# Tuning a minibinder against a di-iron protein, side chain by side chain

A phenylalanine projects from a helix near the start of the target's chain, its flat ring surrounded by isoleucines and leucines. It is the landmark of our site on the iron-sulfur cluster repair di-iron protein from a Flavobacteriales bacterium, and a helical minibinder of 94 residues lies against it. The structures here are computed, so every effect on binding is a prediction, with no measurement behind it.

The target, possibly one domain of the full protein: MLHHNCLLYYITDIYYLKVRIIRICYDFLLFSGHMLQSEEYFDMLDSWNLDDLVDHITNTHHAYLKANYPLILKLIDKLDFTTQSDVIREIKVLFTQFTDDLAIHLVKEEEVLFPYFKKLAESKSAGSKIEPATFGTLSRPIEMMEEDHDDSHDIMDRIKELTNNFTAPQDAEPSIHFLYFKLKEFDADLETHHELENKLLFTKASILEKELEIN

The starting binder: QTPEEQIEEFFAEEVEEEEDDEELDEAELDELALDVYALLNEARFQLFQALENMTSRDQVAPVLDIAREHKRLVKKYERVQPRRRRARARRAAQ

Folding the sequences together gives this model.
Amino acid sequence: MLHHNCLLYYITDIYYLKVRIIRICYDFLLFSGHMLQSEEYFDMLDSWNLDDLVDHITNTHHAYLKANYPLILKLIDKLDFTTQSDVIREIKVLFTQFTDDLAIHLVKEEEVLFPYFKKLAESKSAGSKIEPATFGTLSRPIEMMEEDHDDSHDIMDRIKELTNNFTAPQDAEPSIHFLYFKLKEFDADLETHHELENKLLFTKASILEKELEIN
Amino acid sequence: QTPEEQIEEFFAEEVEEEEDDEELDEAELDELALDVYALLNEARFQLFQALENMTSRDQVAPVLDIAREHKRLVKKYERVQPRRRRARARRAAQ
Repeated sequence: MLHHNCLLYYITDIYYLKVRIIRICYDFLLFSGHMLQSEEYFDMLDSWNLDDLVDHITNTHHAYLKANYPLILKLIDKLDFTTQSDVIREIKVLFTQFTDDLAIHLVKEEEVLFPYFKKLAESKSAGSKIEPATFGTLSRPIEMMEEDHDDSHDIMDRIKELTNNFTAPQDAEPSIHFLYFKLKEFDADLETHHELENKLLFTKASILEKELEIN
Repeated sequence: QTPEEQIEEFFAEEVEEEEDDEELDEAELDELALDVYALLNEARFQLFQALENMTSRDQVAPVLDIAREHKRLVKKYERVQPRRRRARARRAAQ
């Protein structure tokens, strides 16, 4: 090991400090992620009515995606410029495709599907009639959303393969470590988020639609 | 105090326990857990943003202030889980 002092490399000094902070925080960041994947989180939300579950997903998981994907894109762009790495360029292509698809997907859910779910919940609680949706029954829109989820996970799985399960080489630049950590967190939240929608949200909505004898 | 010493001090710091301020039922503890989780996600987001933007040694201290808040929220989240388990166990025993 060179004990020639890294004080001669001012830029390396800042990156070293970043990596040190990231590693210290990494352990308790990973610890907190256990709740997202725990059966207890799903059991808690399973007891919620449809209206509250829609609000929860919108205000937590959708908000997380919207806040985080632009920062990941910015980090990817910076690393593409500074490293000109083929791996980073391929990650950029894939993640850009993912975010373009995500933007459209979120519009479909938040502007069409989720408002209809809230109308179903209102109809049950107030006993009011609900007008038929322009798309007919929920079965086809839900299938389309589940296909969007599968497509998103296929893209993230390709990124996972490219990055060796989001594991940066030991001697990689600190910014590479940071990017891979962010991608790993994002992927884990996305999996939990889509499982909530597929297993809890869409199921509750479909059951309620049948109970209200719509279509 | 150097940035390296600041980081080592942060690593060694223990988070002061916050006193639980009221007795809550299972539903209230679930809501508390989700509220703390949302704050935790915001703090995690701010920490990564601050790390990306750190370009000088004198920025380490304010970055560590953000990391302290994140660490506090992690500990708060961890403490909610045993309370939720006890509340659920009490309900199941009735």

The binder's first and third helices meet at that ring, target F28, while its second helix reaches target L29 and F181. Each step makes one or two replacements in the parent sequence, meaning the best design so far.

## Step 1: F45R

Binder F45, in the second helix, rests against target A67. With F45R, predicted binding is about level with the parent sequence, which stays in place.

The arginine only grazes A67, while binder R84 picks up target M44. In this pose, the ring's contact with a small alanine seems to count for little.

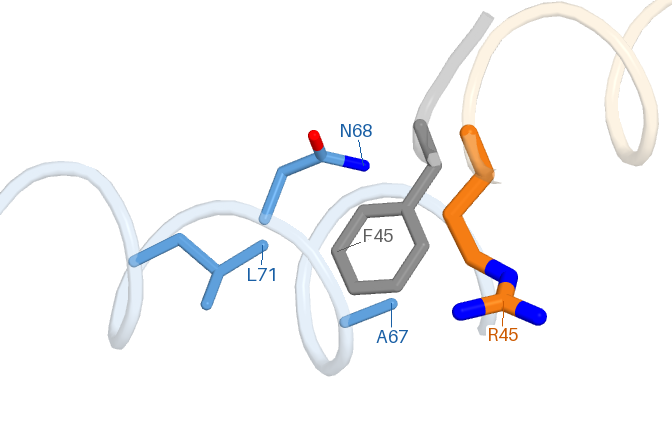
F45R, with the old side chain in gray, the new one in orange, and target A67, N68 and L71 in blue. The close-ups each come from a single predicted structure, whose polar contacts are dashed; the text follows the consensus of the predictions, so the two can differ.

## Step 2: F48E

One turn along, binder F48 nestles among target L29, F181 and E185. The F48E variant is expected to lose affinity.

It has no reliable placement on the target. A carboxylate is probably a poor partner for greasy side chains, and E185 may repel it.

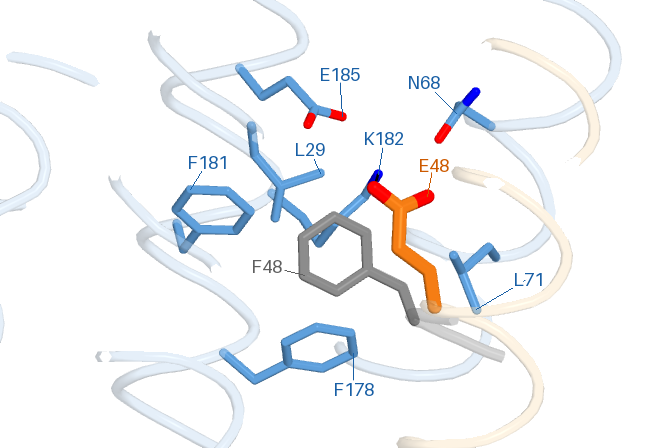
F48E among target residues including L29, F181 and E185.

## Step 3: Y37L

Binder Y37, also in the second helix, leans on target L36. Compared with the parent sequence, the binder carrying Y37L shows little change in predicted affinity, and the replacement is not kept.

Leucine holds on to L36 and adds target Y41, so another hydrophobic side chain apparently serves as well in this pose.

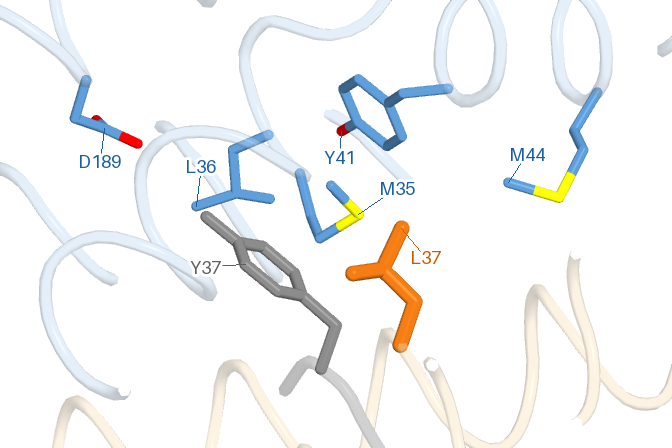
Y37L near target M35, L36, Y41 and M44.

## Step 4: R84D

Binder R84, in the third helix, just brushes target E40 and M44. The R84D variant is modelled as neither clearly stronger nor weaker, so the parent sequence stands.

The aspartate finds no lasting partner. The binder shifts, its L34 leaving target M44 and W48 and its Y37 trading target L36 for Y64. These changes may roughly cancel.

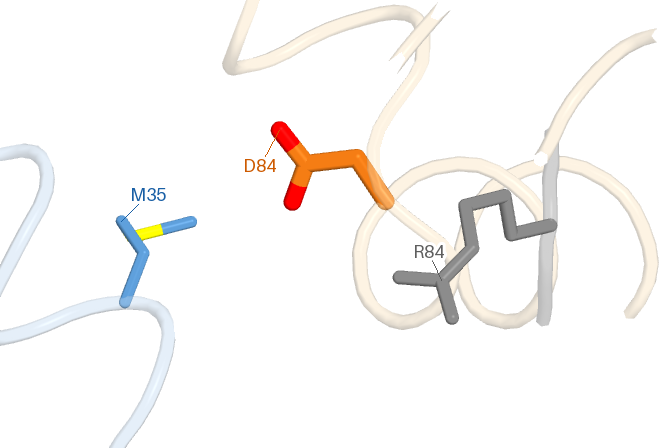
R84D near target M35, with the old binder laid onto the new pose.

## Step 5: L40P and L51F

In the second helix, binder L40 skims target S32, while binder L51 lies against target K18, I21 and I22 and makes a backbone hydrogen bond to K18. With L40P and L51F, predicted binding strength shrinks sharply.

No dependable pose emerges. Proline tends to break helices and phenylalanine may crowd the leucine's spot, but their effects cannot be separated here.

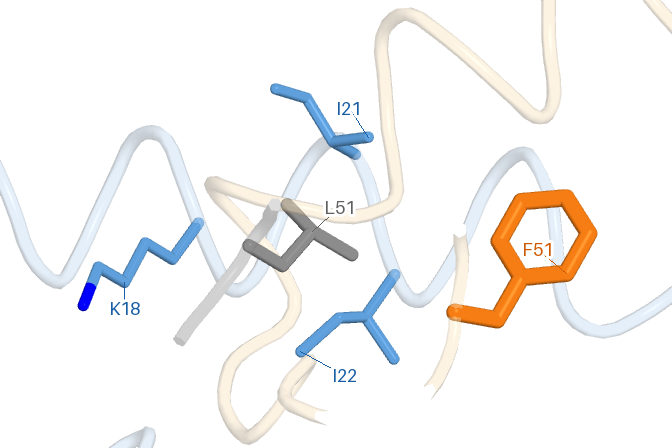
L51F laid onto the earlier pose, beside target K18, I21 and I22.

## Step 6: Y77I

Binder Y77, in the third helix, touches target M35. The Y77I variant loses predicted affinity.

Its position on the target becomes uncertain. The shorter, branched isoleucine may lack the reach of the ring, though there are no contacts to confirm this.

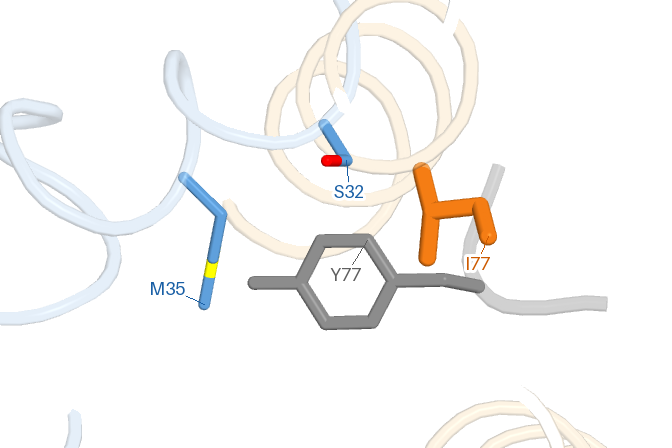
Y77I laid onto the earlier pose, beside target S32 and M35.

## Step 7: E42Y

Binder E42, in the second helix, has no consistent partner on the target. For E42Y, the computed result is a large gain in binding, and this variant becomes the parent sequence.

The tyrosine meets target F178 and the binder resettles. Its Y37 leaves target L36 for A67 and N68, hydrogen bonding to the latter, and its L34 releases target M44 and W48. Contact between aromatic rings plausibly anchors the new arrangement.

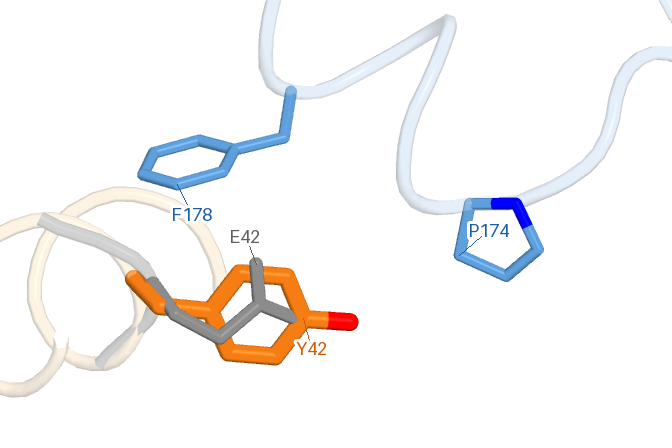
E42Y beside target P174 and F178, with the old binder laid onto the new pose.

## Step 8: Y42Q

Binder Y42 now sits against target F178. The Y42Q variant is predicted to lose affinity.

Glutamine makes no stable contact. Binder Y37 lets go of target A67 and N68, and binder L34 returns to target M44 and W48. Since neutral glutamine falls short too, the tyrosine's advantage probably comes from its ring more than from removing a charge.

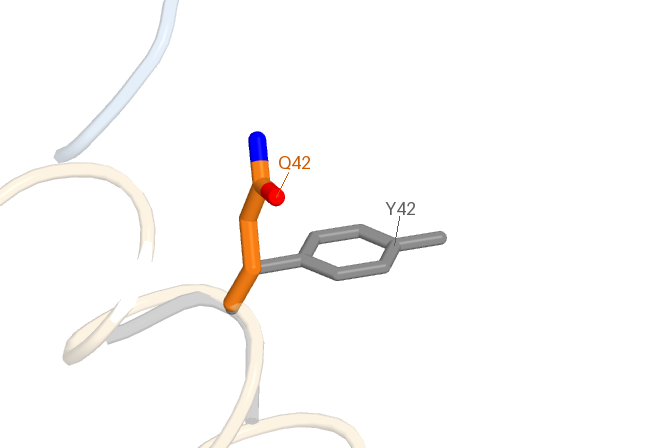
Y42Q, with the old binder laid onto the new pose and no target residue close enough to draw.

## Step 9: P3A

Binder P3, at the start of the first helix, touches target L17. Relative to the parent sequence, P3A shows a loss of computed affinity.

Alanine still reaches L17, but binder E4 no longer does, and binder L34 slides back to target M44 and W48. The local contacts do not explain so wide a shift.

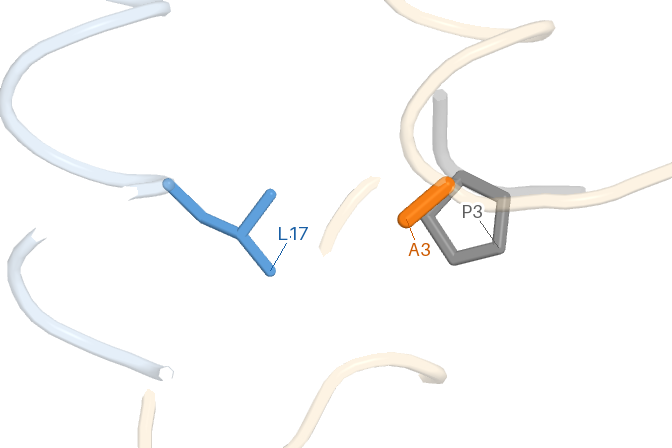
P3A beside target L17, with the old binder laid onto the new pose.

## Step 10: Y37F

Binder Y37 lies across target A67, N68 and L71, with a hydrogen bond to N68. Y37F removes only its hydroxyl, and the variant is predicted to be the weaker binder.

The pose changes, putting the ring among target M35, L36, Y41 and M44. The hydrogen bond likely helps hold the parent's pose. It was absent at step 3, which could explain why leucine was tolerated there.

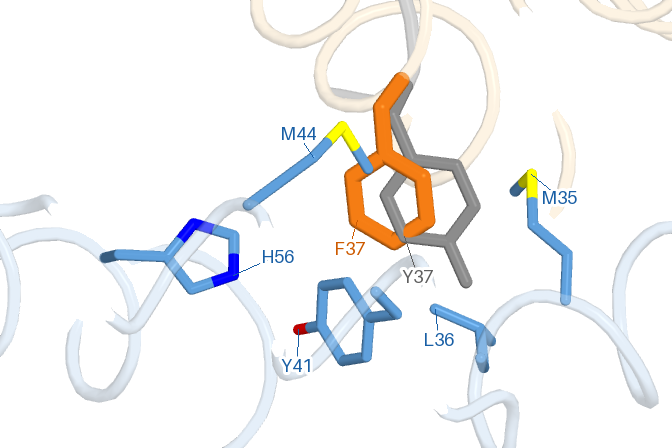
Y37F near target M35, L36, Y41 and M44, with the old binder laid onto the new pose.

## Step 11: M54F

Binder M54, in the loop after the second helix, tucks against target L17 and K18 and makes a backbone hydrogen bond to K18. For M54F, modelled binding strength falls steeply.

The variant cannot be placed with confidence. A rigid ring may not fit where flexible methionine does.

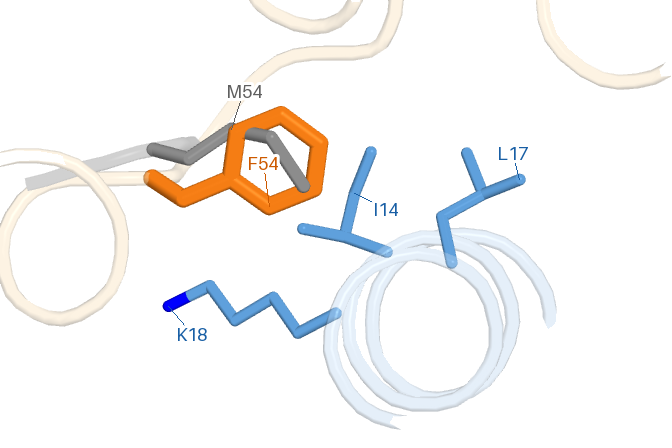
M54F laid onto the earlier pose, beside target I14, L17 and K18.

## Step 12: H70I

Binder H70, in the third helix, presses on target F28 and L29. The H70I variant loses affinity in the prediction.

Isoleucine keeps neither contact, and the first helix relocates, taking binder I7 to target P174 and S175. Histidine's flat shape may matter more here than added hydrophobicity.

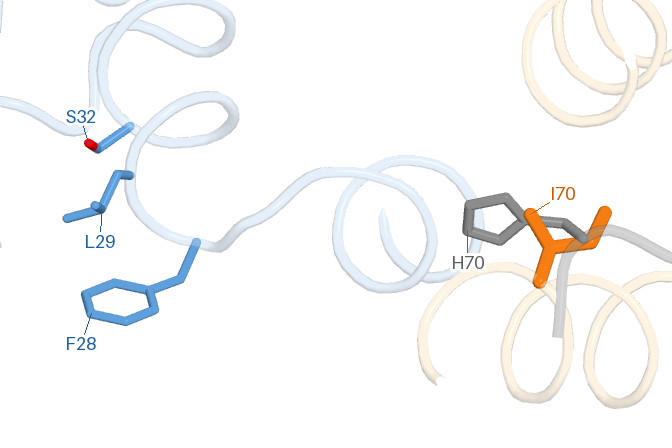
H70I near target F28, L29 and S32.

## Step 13: Y37L and H70N

Binder Y37 contacts target A67, N68 and L71, and binder H70 contacts target F28 and L29. Pairing Y37L with H70N gives a large predicted loss relative to the parent sequence.

In a shifted pose, the leucine goes to target L36 and Y41, and the asparagine retains only F28. Leucine cannot supply the hydrogen bond to N68, a likely cost, though either replacement could contribute.

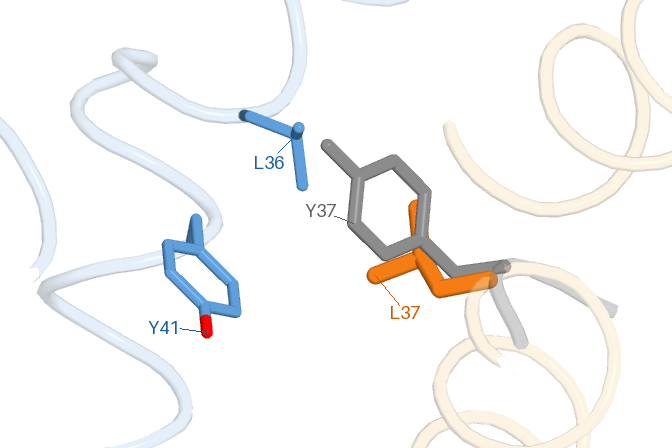
Y37L beside target L36 and Y41, with the old binder laid onto the new pose.

## Step 14: L40V and E78R

Binder L40 and E78 both touch target F31, from the second and third helices. The variant with L40V and E78R is expected to lose affinity.

The arginine stays with F31, but the valine moves to target M35, and binder Y37 leaves target A67 and N68. Valine's shorter reach, the charge reversal, or both may be responsible.

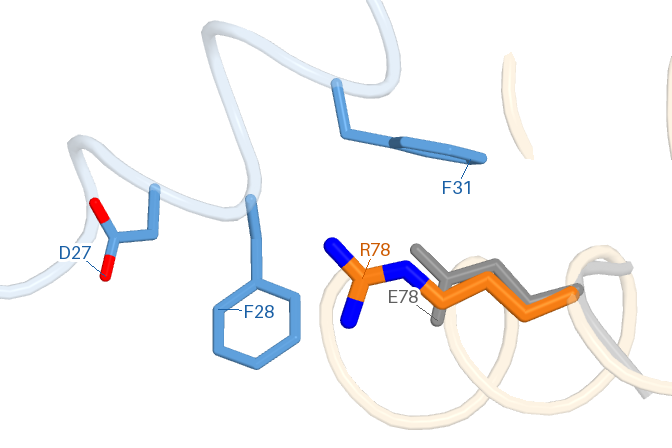
E78R near target D27, F28 and F31, with the old binder laid onto the new pose.

## Step 15: F48L

Binder F48 is seated against target L29 and F181. In comparison to the parent sequence, F48L shows a gain in predicted affinity, and it is carried forward.

Leucine keeps both partners, although binder L51 loses its packing against target K18. Together with step 2, this suggests that the position needs a hydrophobic side chain but no ring. Leucine may fit more easily, though the contacts alone do not show why.

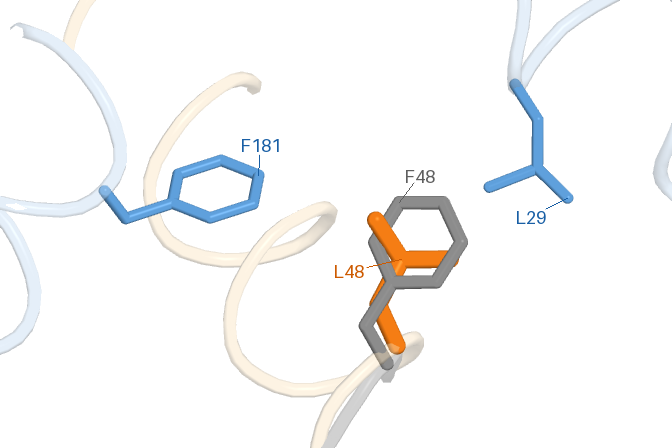
F48L beside target L29 and F181.

## Step 16: F11A and A38E

Binder F11, in the first helix, rests on target I24, while binder A38, in the second, scarcely reaches target L71 and F178. With F11A and A38E, the variant is the stronger binder by prediction and becomes the parent sequence.

The new alanine still touches I24. The glutamate extends along target L71, K74 and L75 and forms salt bridges with target K74 and K78. That charge pairing is an appealing explanation, but neither replacement is tested alone.

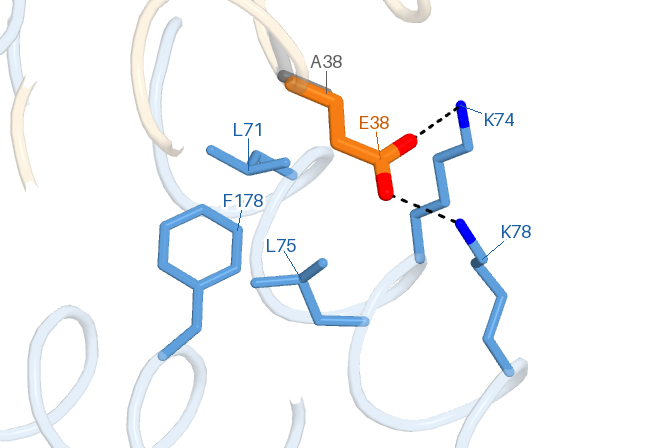
A38E among target L71, K74, L75, K78 and F178.

## Step 17: Y37Q and M54E

Binder Y37 touches target S32, A67, N68 and L71, while binder M54 sits on target L17 and K18. With Y37Q and M54E, computed binding strength shrinks greatly.

The pose shifts. Glutamine keeps L71 and hydrogen bonds to the backbone of A67 but loses N68, and the glutamate finds no regular partner. Giving up hydrophobic packing at either position, or both, probably accounts for the drop.

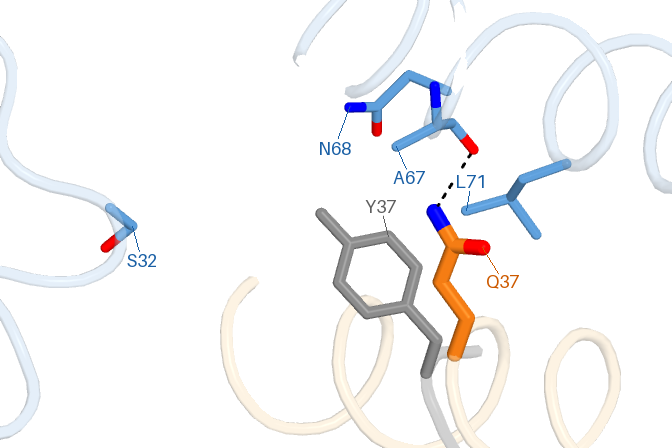
Y37Q near target S32, A67, N68 and L71.

## Step 18: N41W

Binder N41, in the second helix, fits among target L71, F178 and K182 and hydrogen bonds to K182. The N41W variant loses much of its predicted affinity.

Tryptophan ends up against target L36, T60 and H61, and binder L34 comes away from target P70, L71 and K74. The bulky ring is probably too large for the space that asparagine fills.

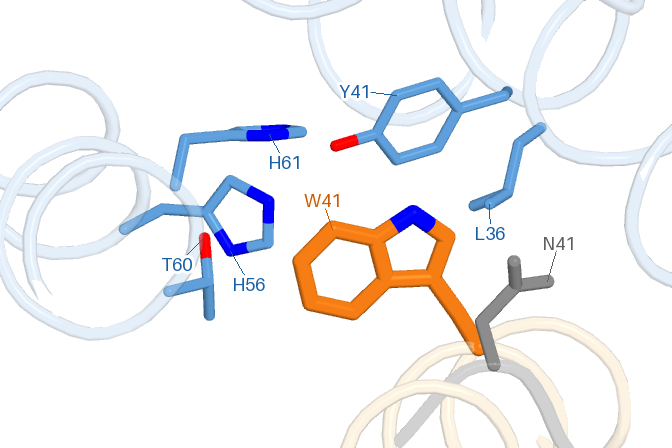
N41W near target L36, T60 and H61, with the old binder laid onto the new pose.

## The design with F11A, A38E, E42Y and F48L

The best design overall is the variant from step 16. It is predicted to bind far better than the start, and its interface is modelled with confidence.

Its sequence: QTPEEQIEEFAAEEVEEEEDDEELDEAELDELALDVYELLNYARFQLLQALENMTSRDQVAPVLDIAREHKRLVKKYERVQPRRRRARARRAAQ

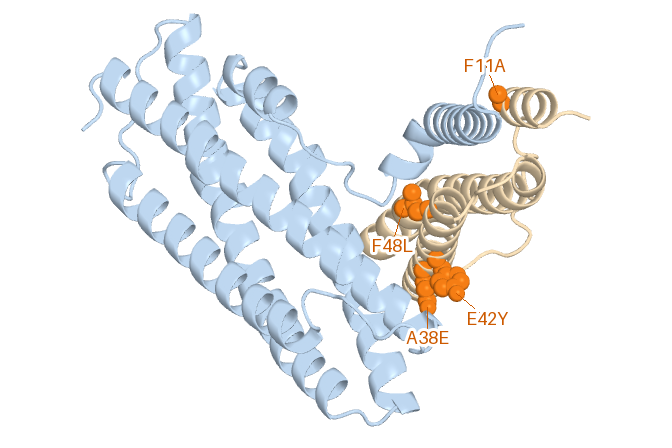
The whole final complex, with the target in pale blue, the binder in pale orange, and the side chains that differ from the start as orange spheres.

## What this target wants

The predictions favor a second helix that lies along target L71, F178 and F181. The clearest preference is for tyrosine at binder position 42, against target F178. In that pose they also favor tyrosine at 37, hydrogen bonded to target N68, compact asparagine at 41, and leucine at 48, against target L29 and F181. Glutamate at 38 suits target K74 and K78, though its benefit is seen only alongside F11A.

Elsewhere on the binder, they favor keeping P3 and flexible M54 near target L17, H70 against target F28 and L29, and the ring of Y77.

They disfavor a negative charge at binder position 48, bulky rings at 41 or 54, and removing the hydroxyl at 37. Proline in the middle of the second helix is suspect too, on the evidence of one paired change. Many of the variants predicted to be weaker still touch the target but sit differently on it, so judge each replacement by the pose of the whole binder as well as by its own contacts.